# Minibinder mutants against an Oxalobacteraceae CHRD domain-containing protein

The target is a CHRD domain-containing protein from Oxalobacteraceae.

Target sequence: MTGCGMMEKVGLGGSKPTTTTLSGANEVPAVTTKASGKSTITVADDRTVSGSVIIDDMVATAAHIHRGASGQNGPVMIPLSKTSDKVFSVPANTRLTDAQYADYKAGNLYVNVHSTAHPAGEIRVQLKP

Starting binder sequence: SETLIEKLKKKLEKIGKKIAKEKGLKFVPVPTEETKEYVIFPINFRKEIDGVNEFESINIKVKKKDLEKLLKQ

Modelled complex:
Amino acid sequence: MTGCGMMEKVGLGGSKPTTTTLSGANEVPAVTTKASGKSTITVADDRTVSGSVIIDDMVATAAHIHRGASGQNGPVMIPLSKTSDKVFSVPANTRLTDAQYADYKAGNLYVNVHSTAHPAGEIRVQLKP
Amino acid sequence: SETLIEKLKKKLEKIGKKIAKEKGLKFVPVPTEETKEYVIFPINFRKEIDGVNEFESINIKVKKKDLEKLLKQ
Repeated sequence: MTGCGMMEKVGLGGSKPTTTTLSGANEVPAVTTKASGKSTITVADDRTVSGSVIIDDMVATAAHIHRGASGQNGPVMIPLSKTSDKVFSVPANTRLTDAQYADYKAGNLYVNVHSTAHPAGEIRVQLKP
Repeated sequence: SETLIEKLKKKLEKIGKKIAKEKGLKFVPVPTEETKEYVIFPINFRKEIDGVNEFESINIKVKKKDLEKLLKQ
């Protein structure tokens, strides 16, 4: 365990950190934007999916988990629910199918956040297996 | 007035809602997406089994030059 005492974050468990950053640079094609986001989306070994995306500096129309490798675009897989002004969450009791879980393990799922100006997405990050 | 993309979206959503009703699934509305050459119409469903939700999607990808042909069908 990384011994970050004060920076090891007293009370912080994190044997599997799942926080990632969404940016326009990860979109395909890349989007120039000041918007950003953070994802806590987690896929468990039983294929359950949970967590949220928190956005900053944008007005979002939707957020989704998509199927697609880095550098590629793909279909919407799971629409996220808006749970507060800046938060989109995985719907309760969500599980991937076996095929979707295989895509997750291959690094071929991403989450992004859409806006009126960017209907295909403004900020994006791949889900890390 | 309504764009070609909006007209086709309404038509595809009506079909998706009919499929969802017939199969006992929930239709999940999802915005259209555009790329340089294509418009993508996502058709999404939620299936609930014993309190657990799984999602399915169909992406209908249409070249922008073909939108008018599809609406005449």

All structures and binding effects described here are computed predictions, not laboratory measurements.

## The binder's loop and paired strands

The first mutant is E34A+V52L. Binder E34, in a loop, grazes target A120, and V52, in the second strand, packs against target R95. The predicted binding outlook is positive, and this becomes the parent sequence. L52 reaches target N93 as well as R95, and binder E54 adds a salt bridge to target R47, although binder N53 loses a hydrogen bond. The longer leucine may fill its site better, but its effect is not separated from that of A34.

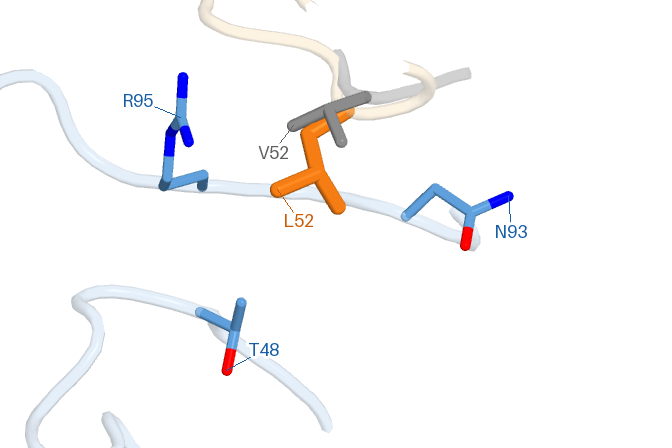
V52L beside target T48, N93 and R95, with the old side chain gray, the new one orange and target residues blue. Each close-up shows one of several predicted models, with close polar atoms joined by dashes; the text follows the consensus of the predictions, so the two can differ.

V30T+E33K changes two loop residues: V30 rests on target H64, V76 and P79, and E33 on target H114. With these in place, the binder is predicted to fall far short of the parent sequence. T30 only brushes target H64, and K33 leaves H114 for a faint contact with H66. Loosening of the loop is a likely cause.

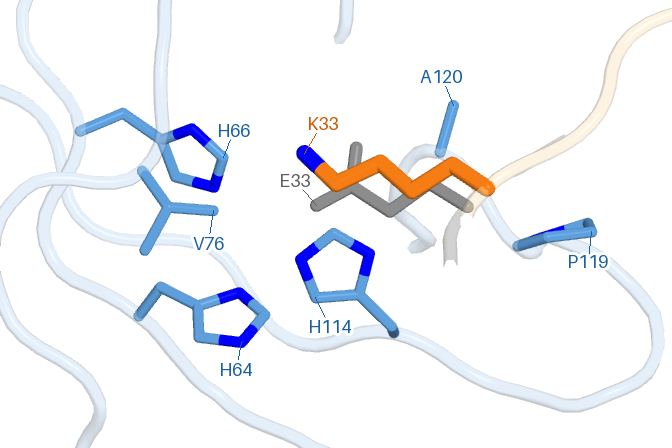
E33K among target H64, H66, V76 and H114.

In I49V+N59Q, binder I49 lies marginally against target R95 and N59 packs on target P75. The predicted verdict is neutral, so the parent sequence stays. Both replacements keep those contacts, as suits conservative mutations. Elsewhere, a new hydrogen bond from binder N44 to the target V76 backbone may offset lost packing by binder E33 and P42.

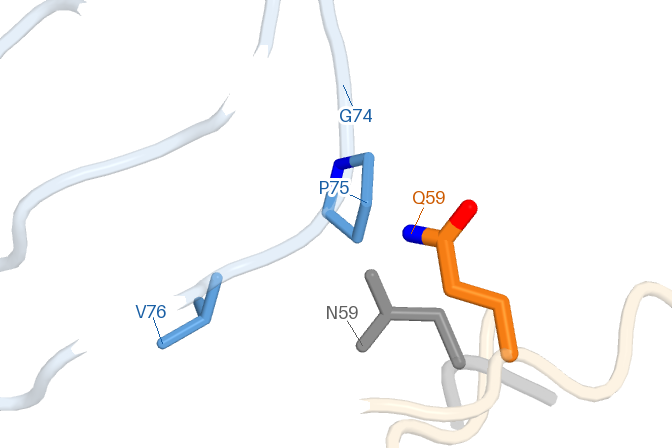
N59Q beside target G74, P75 and V76.

E33Q+I49P+F55A+E56I alters the residues at target H114 and R95, along with E56, which has no stable contact, and F55. The F55 ring packs against target I78, P79 and T94, while its backbone hydrogen-bonds to target Q100. This mutant is expected to bind far worse, and no reliable complex emerges. Removing the ring or putting proline in a strand could each be responsible.

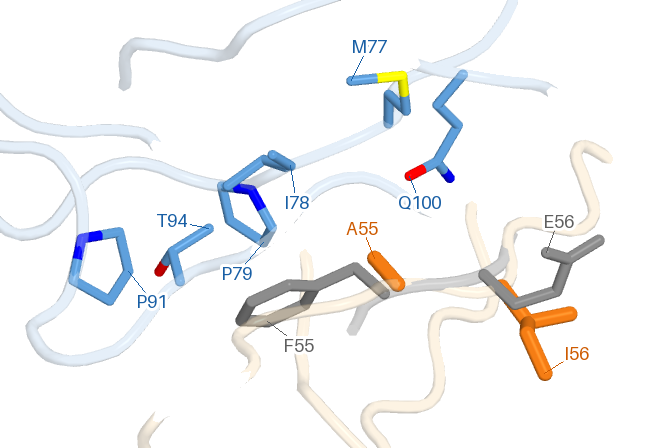
F55A and E56I laid onto the earlier design's pose, near target I78, P79 and T94.

V30Q+E33L again replaces the loop residues on target H64, V76, P79 and H114. It seems to leave predicted affinity intact and is not carried forward. Q30 hydrogen-bonds to target H64 and still packs on P79, while L33 holds H114. A negative charge therefore appears dispensable at position 33, at least alongside Q30.

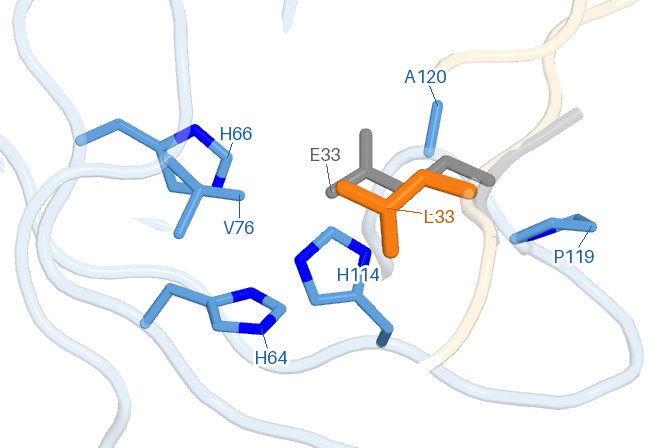
E33L near target H64, H66 and H114.

## The surface around target R95 and P79

E54F+F55L replaces the F55 ring and its neighbor E54, which forms salt bridges with target R47 and R95 and packs on R95 and T97. Predicted affinity turns out far lower, with no dependable binding mode. Phenylalanine cannot pair with the arginines, and leucine may cover the adjacent nonpolar patch poorly.

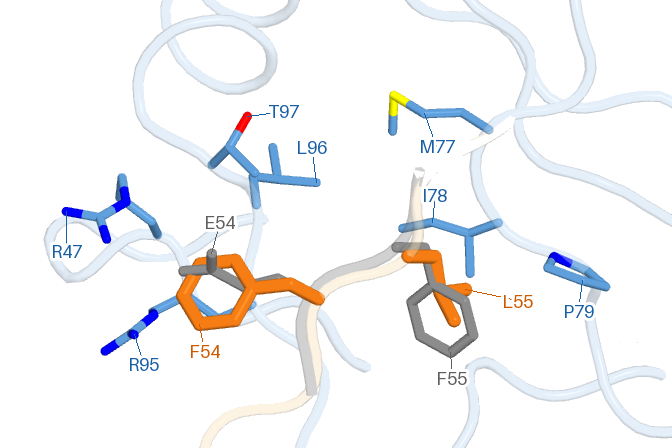
F55L and E54F laid onto the earlier design's pose, near target R47, I78, P79 and R95.

E33S+F55T shortens the side chains lying on target H114 and on the I78, P79 and T94 patch. The computed outlook is strongly negative, and the binder's placement becomes uncertain. Threonine offers little of the ring's nonpolar surface, though S33 may share the blame.

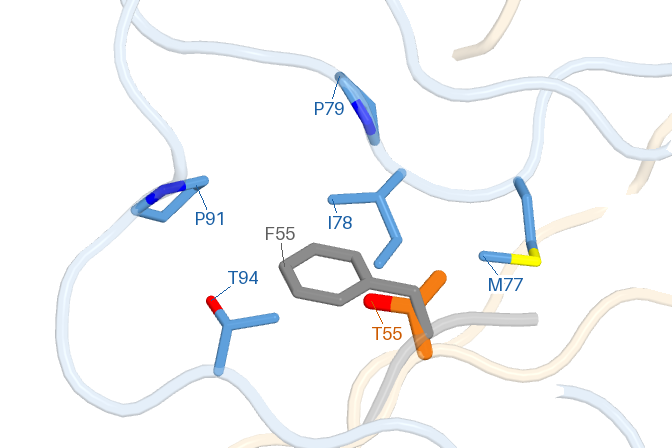
F55T facing target I78, P79, P91 and T94.

V28L+A34E+D50N+L52V reverses both adopted mutations and adds two others. Binder V28 skims target P79, A34 skims P119 and A120, L52 packs on N93 and R95, and D50 has no lasting contact. The resulting binder is predicted to underperform the parent sequence by a wide margin. L28 packs on target P79, but E34 drifts off the target, V52 loses N93, and binder E54 loses its R95 salt bridge. This supports keeping A34 and L52 together without isolating either.

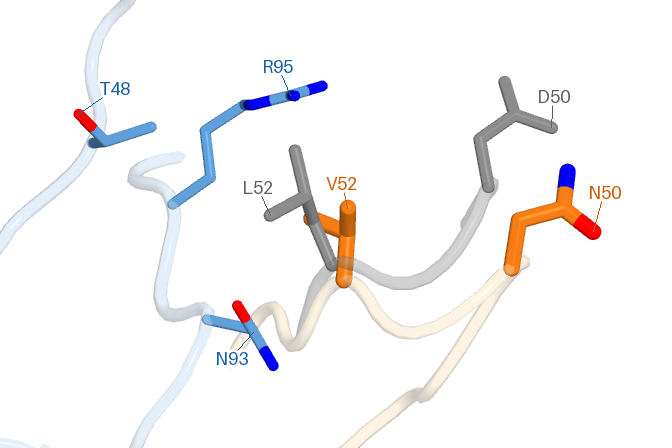
L52V and D50N near target T48, N93 and R95.

E54T+E56T replaces the glutamate paired with target R47 and R95 and another that makes no consistent contact. The predicted verdict is destabilizing for binding. T54 still packs on target R95 and T97 but forms neither salt bridge, which points to the lost charge pairing as the likelier cause.

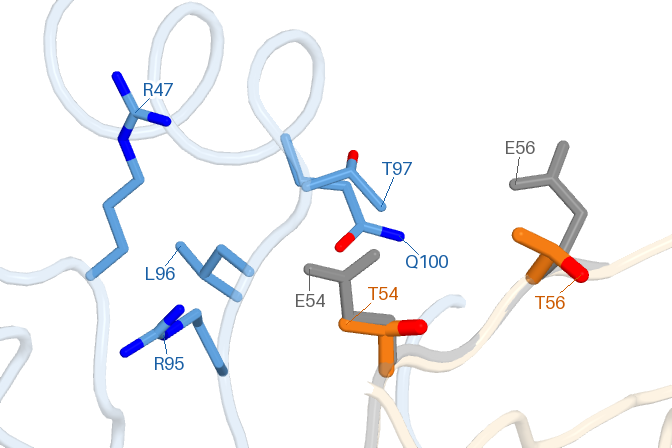
E54T and E56T beside target R47, R95 and T97.

## The surface around target V76 and H114

A34V+N44Y enlarges two lightly engaged residues: A34 near target P119 and A120, and first-strand N44 near target V76, M77 and P79. The mutant is modelled to bind much worse and finds no credible position on the target. Tyrosine may be too bulky here, although V34 is not excluded as a cause.

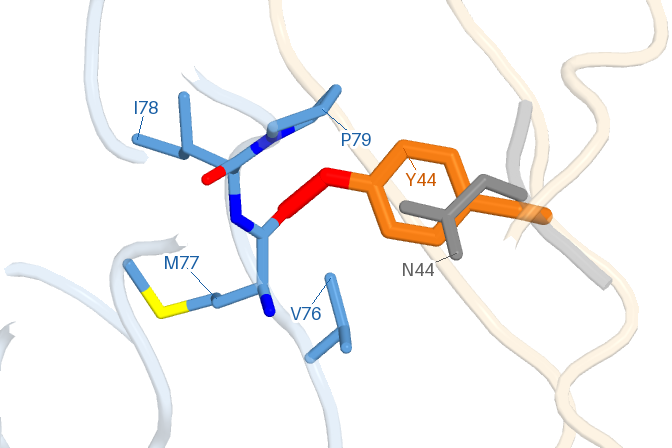
N44Y beside target V76, M77, I78 and P79.

E33D+E54Q makes conservative changes to the glutamates at target H114 and at the two arginines. It seems to diminish predicted affinity sharply. D33 makes only glancing contacts, and Q54 keeps its packing but loses both salt bridges. Matching glutamate's shape at position 54 is probably insufficient without its charge.

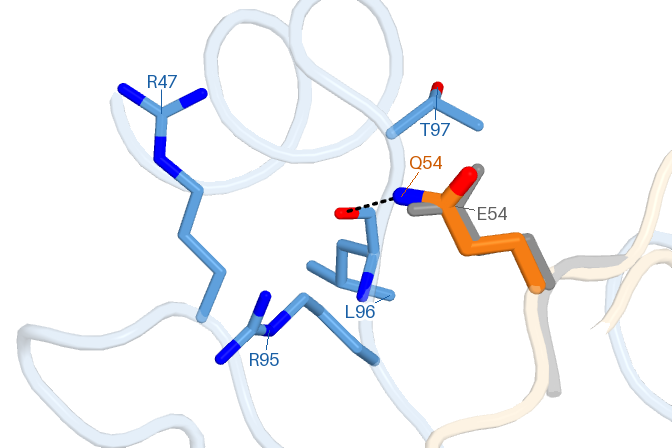
E54Q near target R47, R95 and T97.

In P31M+S57R, binder P31 sits loosely by target A62 and H64, and S57 hydrogen-bonds to the target V76 backbone. Computed affinity comes out far lower, and no trustworthy complex forms. Arginine may not fit where serine approaches the backbone so closely, and losing proline may relax the loop.

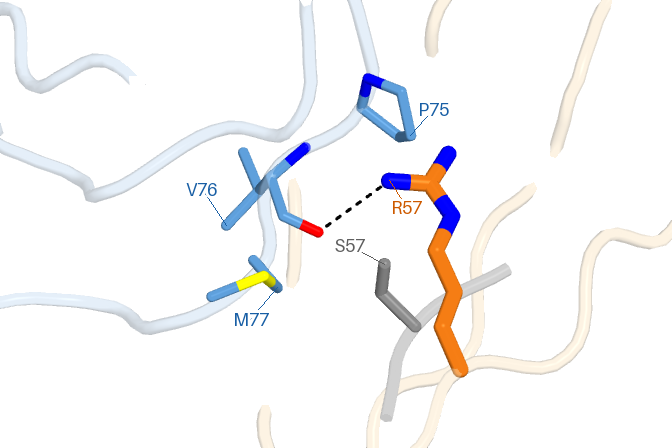
S57R beside target P75, V76 and M77.

E33F+A34K+T35Y+N59D changes the residues at target H114, P119, A120 and P75, plus T35, which has no regular contact. The predicted outlook is negative. F33 shifts to target P119, Y35 reaches target P29, and K34 and D59 keep the earlier contacts. These contacts do not clearly explain the decline.

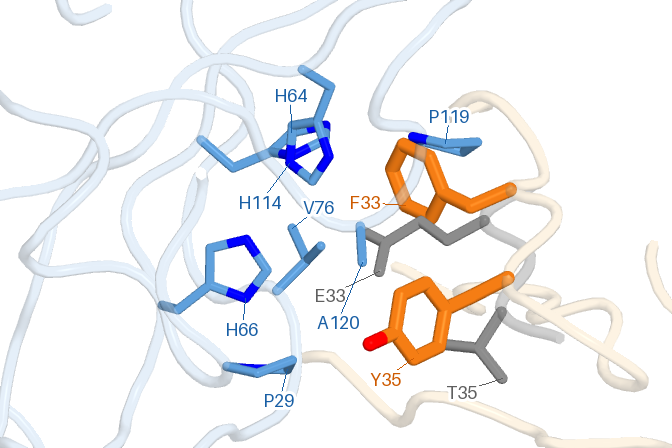
E33F and T35Y near target P29, H114, P119 and A120.

## The loop and strands at target A120, P79 and H64

T35F+N44L replaces the unengaged T35 and the N44 that lightly meets target V76, M77 and P79. With this pair, the binder is predicted to far outbind the parent sequence, and it takes over that role. F35 packs on target N73 and A120, L44 packs on P79, and binder A34 settles against P119. Two weakly used polar positions now supply nonpolar contact, which plausibly explains the joint gain.

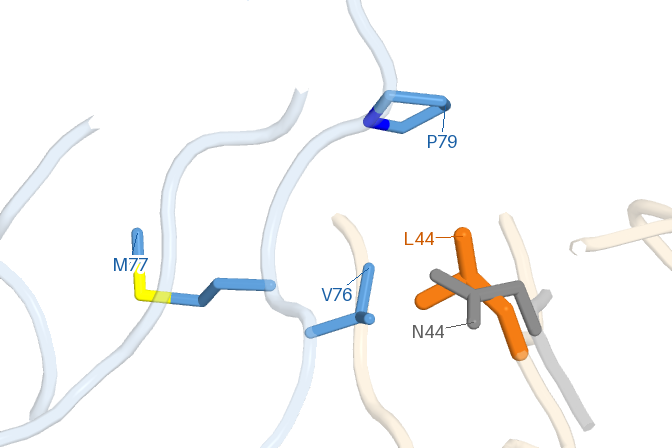
N44L beside target V76, M77 and P79.

L44W+F55N changes two residues that both pack on target P79, with F55 also covering I78 and T94. The predicted verdict is strongly destabilizing, and the bound arrangement is unresolved. Tryptophan may crowd position 44, as suspected for tyrosine, while asparagine removes nonpolar surface at position 55.

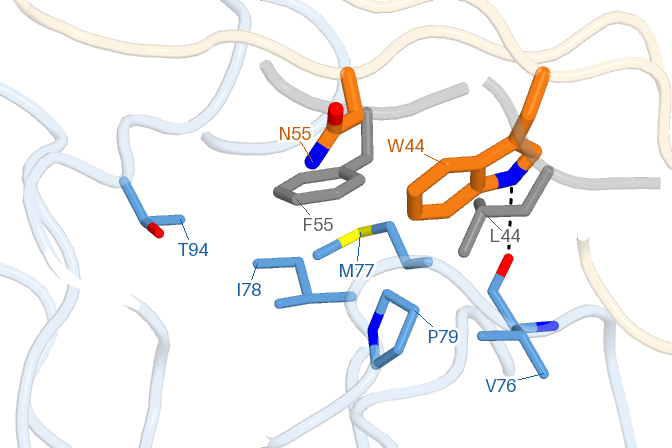
F55N and L44W near target V76, I78, P79 and T94.

V30P+L44V+E54N+F55Y alters a slight contact with target H64, both of those P79 contacts and the arginine pairing. This mutant is expected to bind far worse. P30 disengages, V44 retains target P79, and N54 trades its salt bridges for a hydrogen bond to the R95 backbone. Y55 keeps target I78 and T94 but exchanges P79 for P91. The missing charge may contribute, so tyrosine cannot be judged alone.

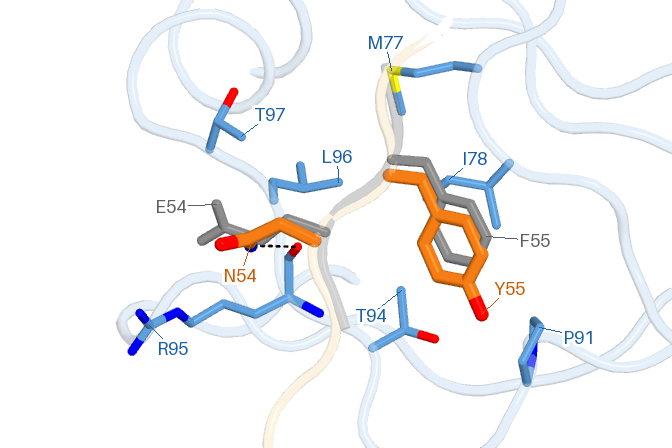
F55Y and E54N beside target I78, P91, T94 and R95.

F35E+E54D replaces the ring on target N73 and A120 and shortens the acid between target R47 and R95. It appears to reduce predicted affinity greatly. E35 retains only target A120, and D54 forms a salt bridge only with R95. Aspartate is probably too short to serve both arginines, and losing the ring may add to the cost.

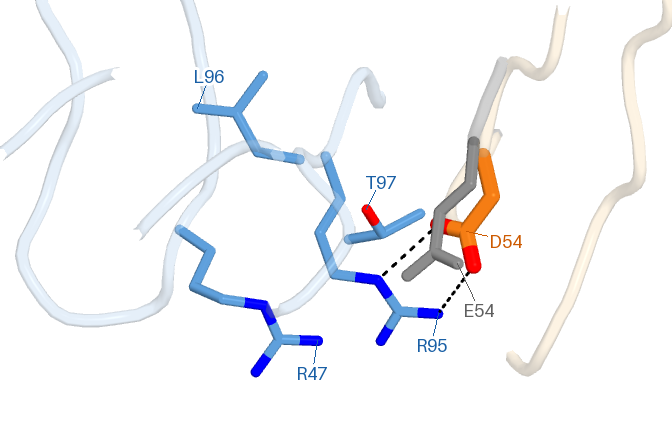
E54D near target R47, R95 and T97.

T3V+K18R+V30Q+I40A combines a mutation at V30, now only skimming target H64, with three at helix and strand positions that make no sustained target contact. Predicted affinity turns out higher, and the mutant becomes the parent sequence. Q30 again hydrogen-bonds to target H64, while the other three stay off the interface. That bond may help, but Q30 gave no net gain alongside L33, so indirect effects of the other mutations remain possible.

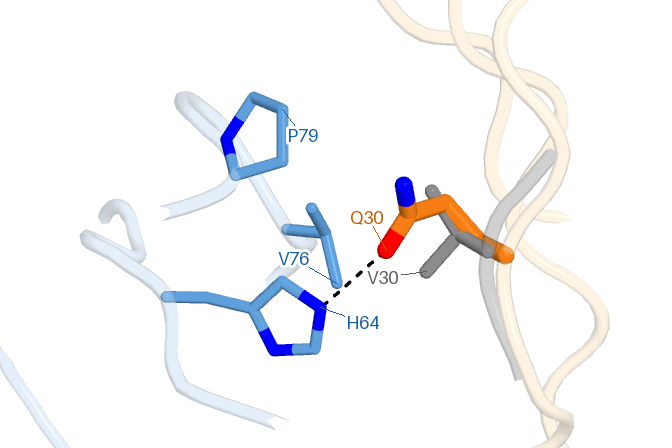
V30Q beside target H64, V76 and P79.

## What the predictions favor

The best design carries T3V+K18R+V30Q+E34A+T35F+I40A+N44L+V52L. It is predicted to bind far better than the starting binder, and its interface is modelled with confidence.

Final binder sequence: SEVLIEKLKKKLEKIGKRIAKEKGLKFVPQPTEAFKEYVAFPILFRKEIDGLNEFESINIKVKKKDLEKLLKQ

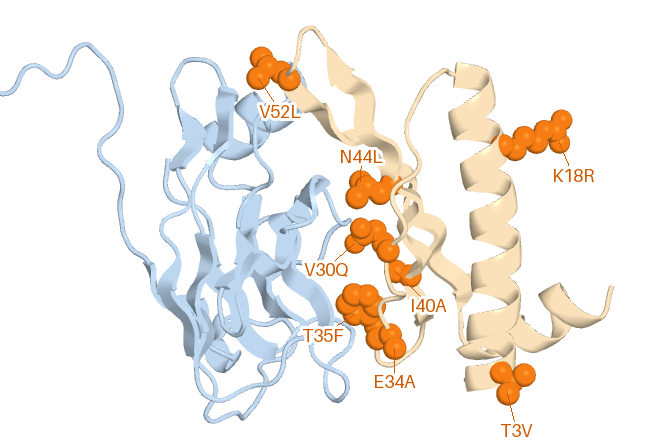
The whole final complex, with the target pale blue, the binder pale orange and side chains that differ from the start as orange spheres.

The predictions favor a binder strand whose backbone hydrogen-bonds to target N93 and R95 through position 53, and to Q100 through position 55. Glutamate at 54 has the charge and reach to pair with target R47 and R95, and phenylalanine at 55 covers I78, P79 and T94. Every mutant replacing either fares worse, though each also carries other mutations. Along the same strand, leucine at 52 suits target N93 and R95, serine at 57 bonds to the V76 backbone, and asparagine or glutamine at 59 rests on P75.

Elsewhere, the favored contacts are mostly nonpolar: binder P42 on target V76, leucine at 44 on P79, alanine at 34 on P119, and phenylalanine at 35 on N73 and A120. Glutamine at 30 offers a hydrogen bond to target H64, while glutamate, or apparently leucine, at 33 packs on H114. The predictions argue against neutralizing or shortening E54, removing the rings at 35 and 55, and placing large aromatics at 44 or arginine at 57.